The target is the ribonuclease VapC: MYILDTNVISAVRRPDRAPKVAAWLRGKAEQDLFLSVITLGEIERGIRLQDPRDPDFARDLRVWLDRTVLMFSDRLLPFEAEDARIWGQLSAAIGHNGADLMIAASALRHGATVVTGNVSDFAPTGAMLENPF

The starting binder is a nanobody, numbered sequentially along its chain: QVQLQESGGGLVQAGGSLRLSCTYSGQTSSIVAMGWFRQAPGKERETVATISVITGIPQYADAVKGRFTISRDNAKDTVYLEMNSLKPEDTAVYYCASLSKFSTTGEYENWGQGTQVTVSS

Folding the sequences together gives this model.
């Protein structure tokens, strides 16, 4: 079970710019690949911040996000009470409350590996990590 | 600096059980996770099980899930690996390792010397 971080799923939008990530994904069974609902929120935030800078690009990203949500519709991990309690433990120990800790909490809860290019953001959590970049 | 010492390896028949121990010492306040790893001859080192020092939540490789149990005794600064229903493919050198909160790579940085586990058919 793999939880794809924002930078992994974003890189797949342009596979020519992330050939190692694309190859890694082709080597995995689709049913083993999951997204956190927190990642949807992060991508949505990024799209909204992009809107005033480049509205055409923001529109393209929104179309892509809608397709991605449909593709993962049965593999979207909700953020539930058990996730939140683990997140609280991580937040207290590490000293911040960012989205990366929420994703790591879900990974610990589900026995999943976090797939990310930003391993330094996740390393303090103790979650299993894989860097496809 | 963190120092790690494994013990409990040996020869066991298939279907048998072993308990590995790993004692850790030194600057242990930086440890965020402990893990057991193994390397069979001619193969790359692989993760067996890890445990978060922060949450106490274990994670397991698929190959050992339901057969192996990782646990930690905070009072003794010791991590255990209970290995049940052992198979010949579990034969390897088993290493204990720790992950530092200062790690930028997510790689386990402090390693023990290893203990041999041999499972005969």
């Amino acid at each position: 079970m793999y939880i794809l971080d924002t930078n992994v799923i974003s890189a797949v939008r342009r596979p020519d710019r992330a050939p190692k990530v694309a190859a890694w994904l082709r080597g995995k069974a689709e049913q083993d690949l999951f997204l956190s609902v927190i990642t949807l929120g992060e991508i949505e935030r990024g799209i909204r911040l992009q809107d005033p800078r480049d509205p055409d690009f923001a529109r393209d990203l929104r179309v892509w996000l809608d397709r991605t949500v449909l593709m993962f519709s049965d593999r979207l991990l909700p953020f539930e009470a058990e996730d939140a309690r683990i997140w609280g433990q991580l937040s207290a120990a590490i000293g911040h409350n960012g989205a990366d800790l929420m994703i790591a909490a879900s990974a610990l809860r589900h026995g999943a590996t976090v797939v990310t290019g930003n391993v330094s953001d996740f390393a303090p959590t103790g979650a299993m990590l894989e860097n496809p970049f | 600096q963190v120092q790690l010492q494994e013990s409990g390896g040996g020869l066991v028949q298939a279907g048998g059980s072993l308990r590995l121990s790993c004692t850790y010492s030194g600057q242990t306040s930086s440890i965020v996770a402990m893990g057991w790893f193994r390397q069979a001859p001619g193969k790359e080192r692989e993760t067996v099980a890890t445990i978060s020092v922060i949450t106490g939540i274990p994670q397991y490789a698929d190959a050992v899930k339901g057969r192996f149990t990782i646990s930690r005794d905070n009072a003794k600064d010791t991590v255990y690996l209970e290995m049940n229903s052992l198979k010949p493919e579990d034969t390897a050198v088993y290493y204990c390792a720790s992950l530092s909160k200062f790690s930028t790579t997510g790689e386990y940085e402090n390693w023990g010397q290893g203990t041999q586990v041999t499972v005969s058919s």

The site on VapC combines a largely hydrophobic helical surface (I86, Q89, L90, A93, I94, L108) with a stretch from A123 to M128, where a helix runs into a loop. All structures and binding changes here are computed predictions, not observations. Each mutant is built from the template, meaning the best design so far.

Problem: In CDR2, binder S52 grazes target T125, and binder T55 rests on target Q89 and L90. Does S52G with T55D sacrifice binding strength?

Solution: Yes, predicted strength falls sharply, and no reliable pose emerges. A charge beside leucine may be costly, though glycine could also loosen the loop. The template stays.

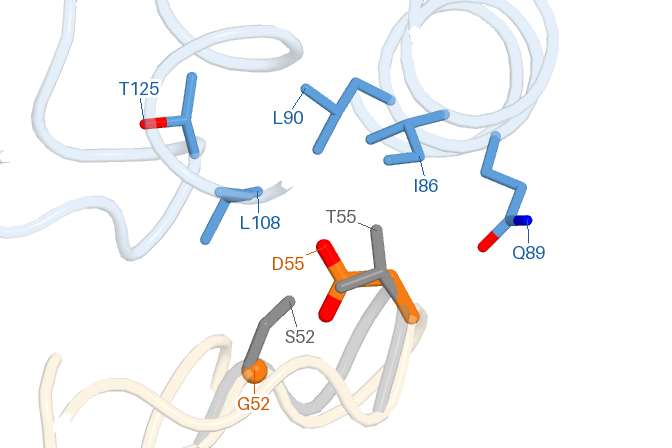
T55D and S52G are laid onto the template's pose near target Q89, L90 and T125, with old side chains gray, new ones orange and target residues blue. Only one of the repeated predictions is pictured each time, with dashes for its possible hydrogen bonds; some don't hold up in repeat predictions, and the text doesn't count them.

Problem: Binder A33 (CDR1) and T105 (CDR3) brush target G126 and V119, respectively. Will A33P with T105P let the binder engage more strongly?

Solution: No, much less strongly in the prediction, which finds no convincing complex. Either proline might distort its loop's backbone. Both are dropped.

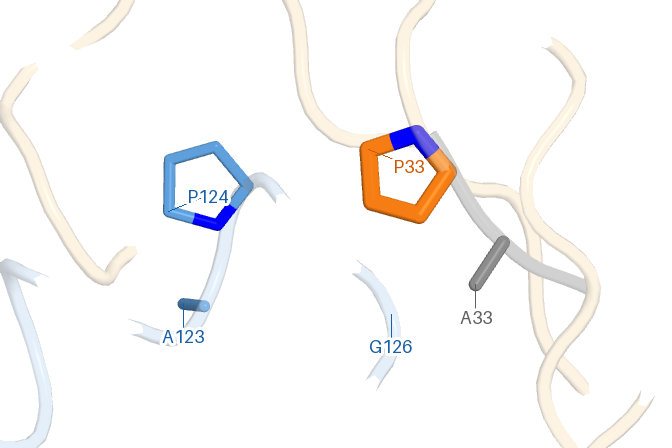
A33P is shown near target A123, P124 and G126.

Problem: Binder V32 contacts target P124, binder I54 nestles among target Q89, L90, A93 and I94, and binder Y108 skims target G126. Do V32I, I54F and Y108H together improve or spoil binding?

Solution: They badly spoil predicted binding, leaving the pose uncertain, and are discarded. Phenylalanine may be too bulky for the helical patch, although its effect is not isolated.

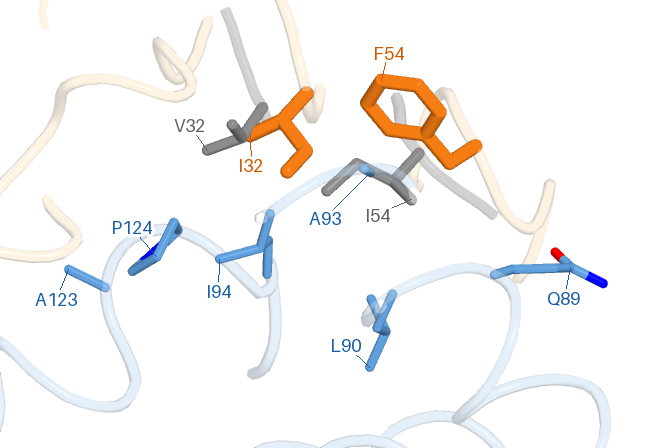
I54F and V32I appear with target Q89, L90, A93, I94 and P124.

Problem: Binder T55 lies against target Q89 and L90, while CDR3's L99 just reaches target A123 and G126. Is the T55D, L99R mutant a better binder than the template?

Solution: No, it is predicted to be far poorer, with no dependable pose. T55D recurs, strengthening the suspicion against charge there, but arginine could also be responsible. The template stands.

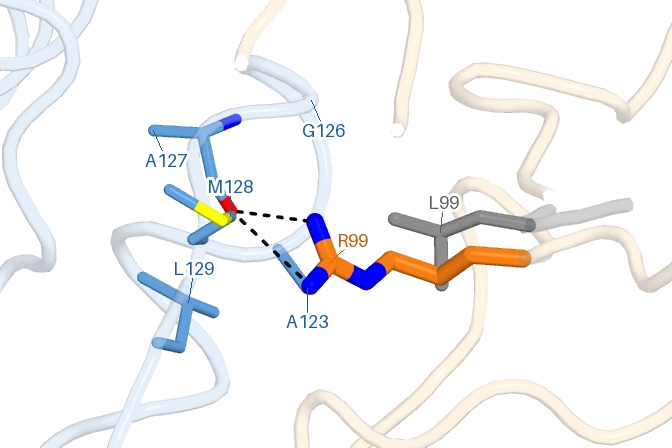
L99R is drawn beside target A123, G126 and L129.

Problem: Binder A33 and Y108 lightly touch target G126, and binder I54 sits on the helical patch. Does combining A33V, I54T and Y108F sacrifice binding strength?

Solution: Yes, much modelled strength is lost, along with any trustworthy pose. Smaller, more polar threonine may cover the patch poorly, but the substitutions cannot be judged separately. The template is unchanged.

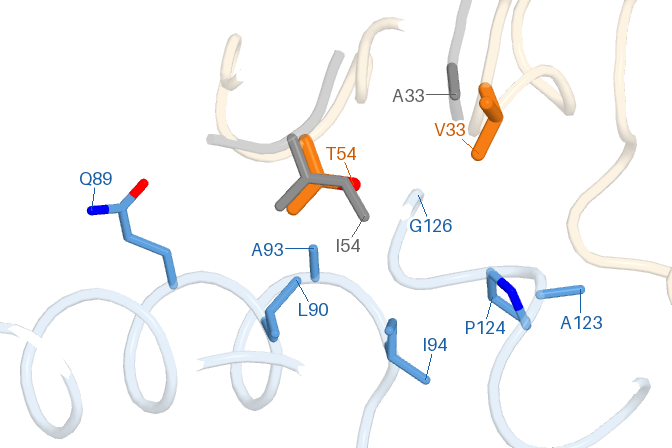
I54T and A33V are shown with target L90, I94, P124 and G126.

Problem: Binder L99 grazes target A123 and G126, and binder T104 grazes target V119 and S120. Will L99N with T104V strengthen engagement?

Solution: No, the mutant is expected to bind about as strongly, so the template stays. Binder N99 brushes target A123 and P124, while V104 makes no lasting contact. Binder T50 and S52 gain hydrogen bonds to the backbone of target G126 and T125, and binder Q59 meets target A127. The replaced side chains may have contributed little.

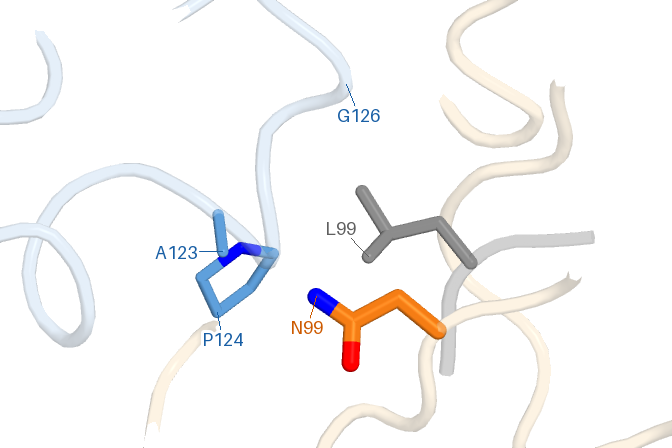
L99N appears beside target A123, P124 and G126.

Problem: Binder I54 covers the helical patch, while binder Q59 leans on target L108 and M128 and hydrogen-bonds to the backbone of target A112 and M128. Does I54Y with Q59E tend to improve or spoil binding?

Solution: It spoils computed binding severely, and no credible pose remains. Tyrosine may crowd the patch, and glutamate brings a charge beside hydrophobic side chains. Neither is kept.

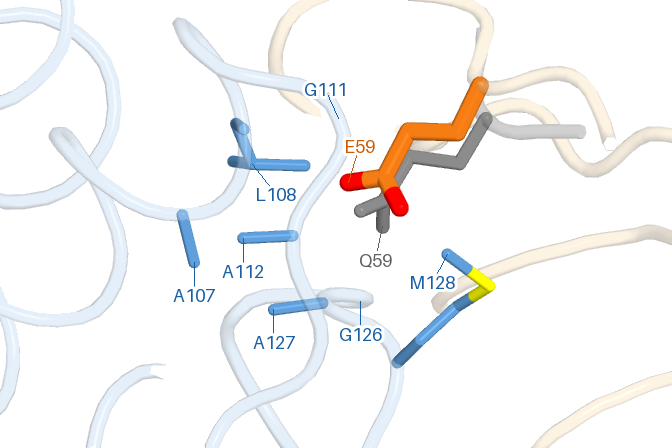
Q59E is shown among target L108, A112 and M128.

Problem: Binder T50 rests on target M128. Binder G106 skims target A123 and L129, and binder Y108 skims target G126. Is the T50H, G106L, Y108T version a better binder?

Solution: No, it is modelled as much poorer and cannot be placed reliably. Added bulk at 50 or 106 might disturb the fit. The template holds.

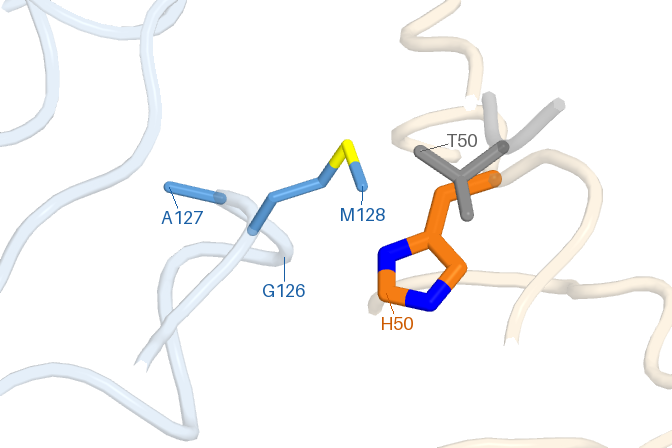
T50H is drawn with target G126, A127 and M128.

Problem: Binder Q59 bonds to the backbone of target A112 and M128, and binder G106 lies lightly against target A123 and L129. Does Q59N with G106Y sacrifice binding strength?

Solution: Yes, predicted strength drops steeply, and the mutant is set aside. With no settled pose, contacts cannot explain why, though tyrosine may need room that glycine does not.

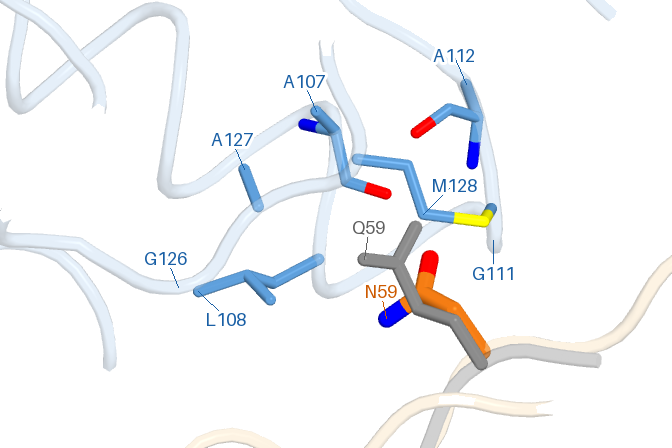
Q59N appears near target L108, A112 and M128.

Problem: In CDR3, S103 brushes target S120 and A123, while G106 brushes target A123 and L129. Will S103G with G106L let the binder hold on more strongly?

Solution: No, far less strongly by prediction, and the pose is unresolved. Repeated losses suggest that binder position 106 needs glycine's small size or backbone freedom. The template remains.

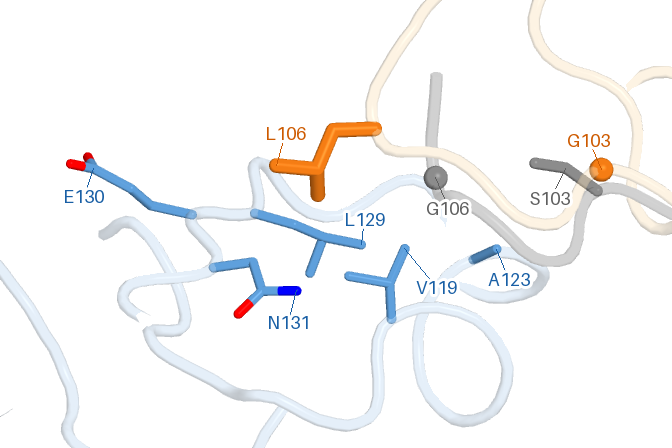
G106L and S103G are shown with target V119, A123 and L129.

Problem: Binder T55 contacts target Q89 and L90, while binder Q59 contacts target L108 and M128 and bonds to the nearby backbone. Would you expect T55V with Q59S to improve or spoil binding?

Solution: The pair improves predicted binding, and this mutant becomes the template. V55 keeps threonine's partners, while S59 gives up the hydrogen bonds and only grazes target G111 and M128. Binder V32, A33 and L99 now press on target G126. Trading a hydroxyl for a methyl plausibly suits target L90, and serine may let the binder settle closer, but the credit cannot be divided.

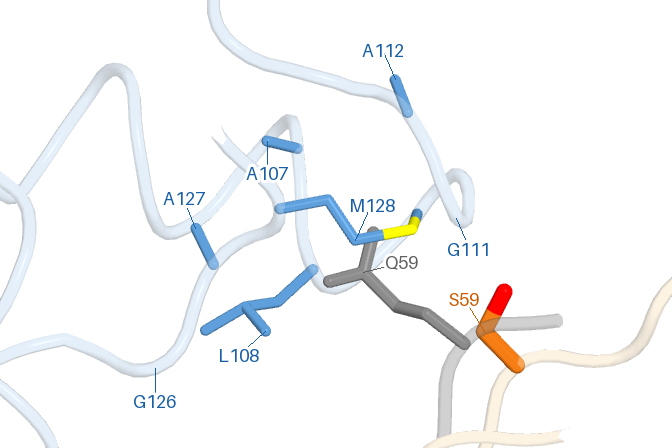
Q59S is drawn among target L108, G111, A112 and M128.

Problem: Binder S52 now skims target L108, binder S100 skims target A123, and binder S103 skims target V119, S120 and A123. Does the S52D, S100G, S103P mutant bind better than the template?

Solution: No, it is predicted to bind far worse and lacks a convincing pose. Charge near target L108 or a reshaped CDR3 could be the cause. All three are dropped.

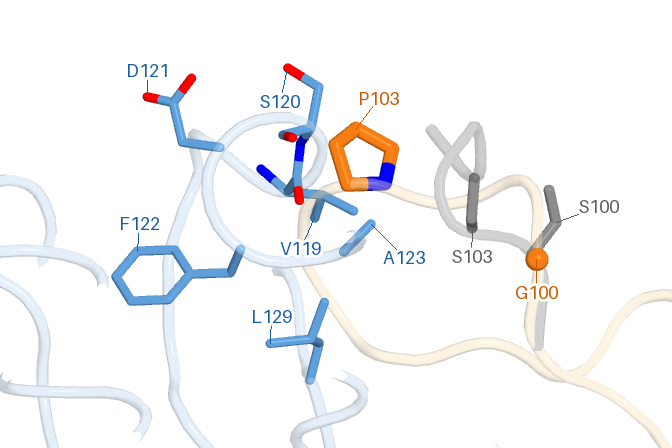
S103P and S100G are laid onto the template's pose near target V119, S120 and A123.

Problem: Binder V32 sits against target P124 and G126, and binder G106 just reaches target V119 and L129. Does V32A with G106L sacrifice binding strength?

Solution: Yes, the computed loss is large, so the template stays. Binder A32 retains only target P124, and binder L99 loses target G126. Yet L106 packs against target V119, L129, E130 and N131, and binder S52 and S59 also gain contacts. Leucine may buy these at the price of loop strain, but the contacts alone do not explain the loss.

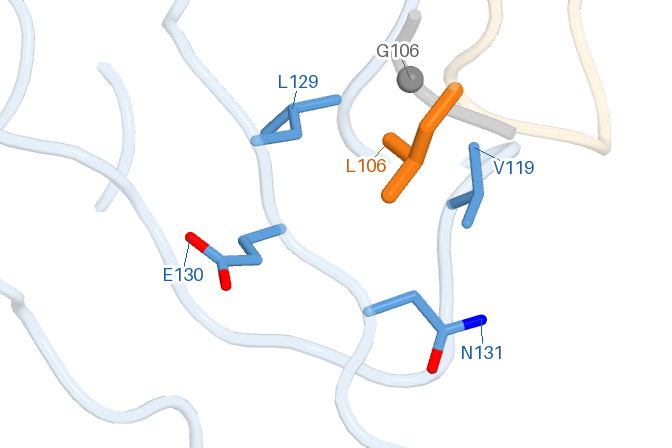
G106L appears with target V119, L129, E130 and N131.

Problem: Binder V32 contacts target P124 and G126, and binder L99 shares G126. Will V32P with L99F let the binder engage more strongly?

Solution: Yes, more strongly in the prediction, making this the new template. Binder P32 keeps only target G126, while F99 lies against target A123 and L129. The larger ring may cover that hydrophobic surface better, though proline could also help by stiffening CDR1.

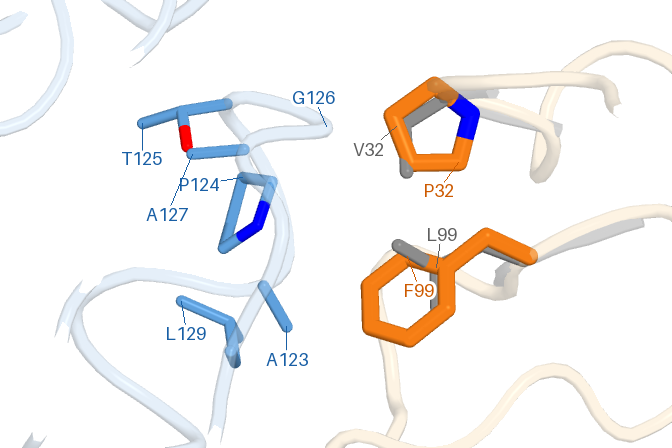
V32P and L99F are shown with target A123, P124, G126 and L129.

Problem: Binder P32 and A33 both rest on target G126, while CDR2's G56 has no stable partner. Do P32V, A33V and G56N together improve or spoil binding?

Solution: They improve modelled binding and are carried forward. The pose shifts: binder V32 regains target P124, V33 covers target P124 and G126, and N56 stays unengaged. Binder T47 and I54 gain packing on target M128 and Q89, respectively, and binder T50 hydrogen-bonds to the backbone of target G126. Binder V55, F99 and K101 lose target L90, L129 and P124, in that order. Fuller CDR1 packing may explain the gain, which would suggest that A33V's earlier poor showing reflects its companions or its template.

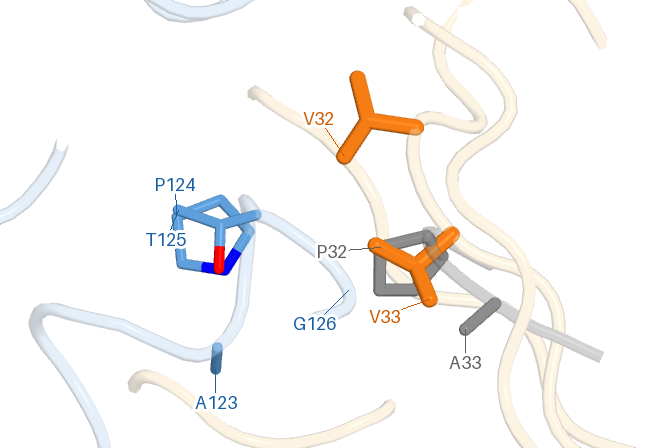
A33V and P32V are drawn beside target A123, P124, T125 and G126.

The best design carries A33V, T55V, G56N, Q59S and L99F, and is predicted to bind far better than the start: QVQLQESGGGLVQAGGSLRLSCTYSGQTSSIVVMGWFRQAPGKERETVATISVIVNIPSYADAVKGRFTISRDNAKDTVYLEMNSLKPEDTAVYYCASFSKFSTTGEYENWGQGTQVTVSS

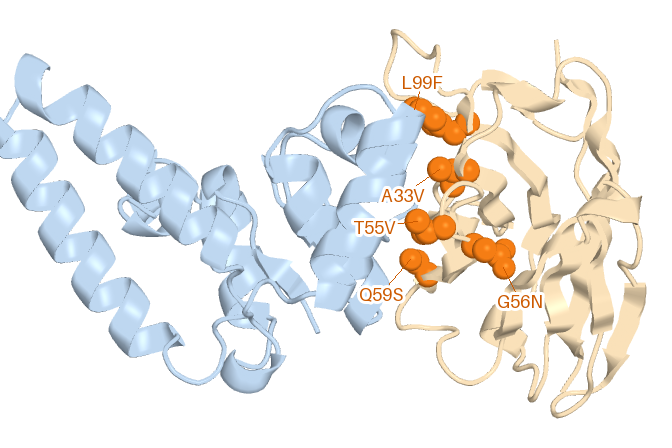
The whole final complex shows the target in pale blue and the binder in pale orange, with side chains that differ from the start as orange spheres.

Against VapC, the predictions favor aliphatic, beta-branched side chains at binder I54, V55 and I57, covering the target's helical surface from I86 to I94 and at L108. They also favor hydrophobic cover for target A123, P124 and G126, supplied by valines at binder 32 and 33 and phenylalanine at 99. Small hydroxyl-bearing residues suit the target loop, where binder T50 and S59 hydrogen-bond to the G126 backbone. The framework contributes too: T47 packs against target M128, D62 bonds to target Y2, and K65 bonds to the backbone of target G111.

The predictions disfavor binder mutants with aromatics or threonine at 54, new charges at 52, 55, 59 or 99, bulk at 106, or proline at 33, 103 or 105. Every substitution here comes with at least one other, so each of these preferences remains an inference.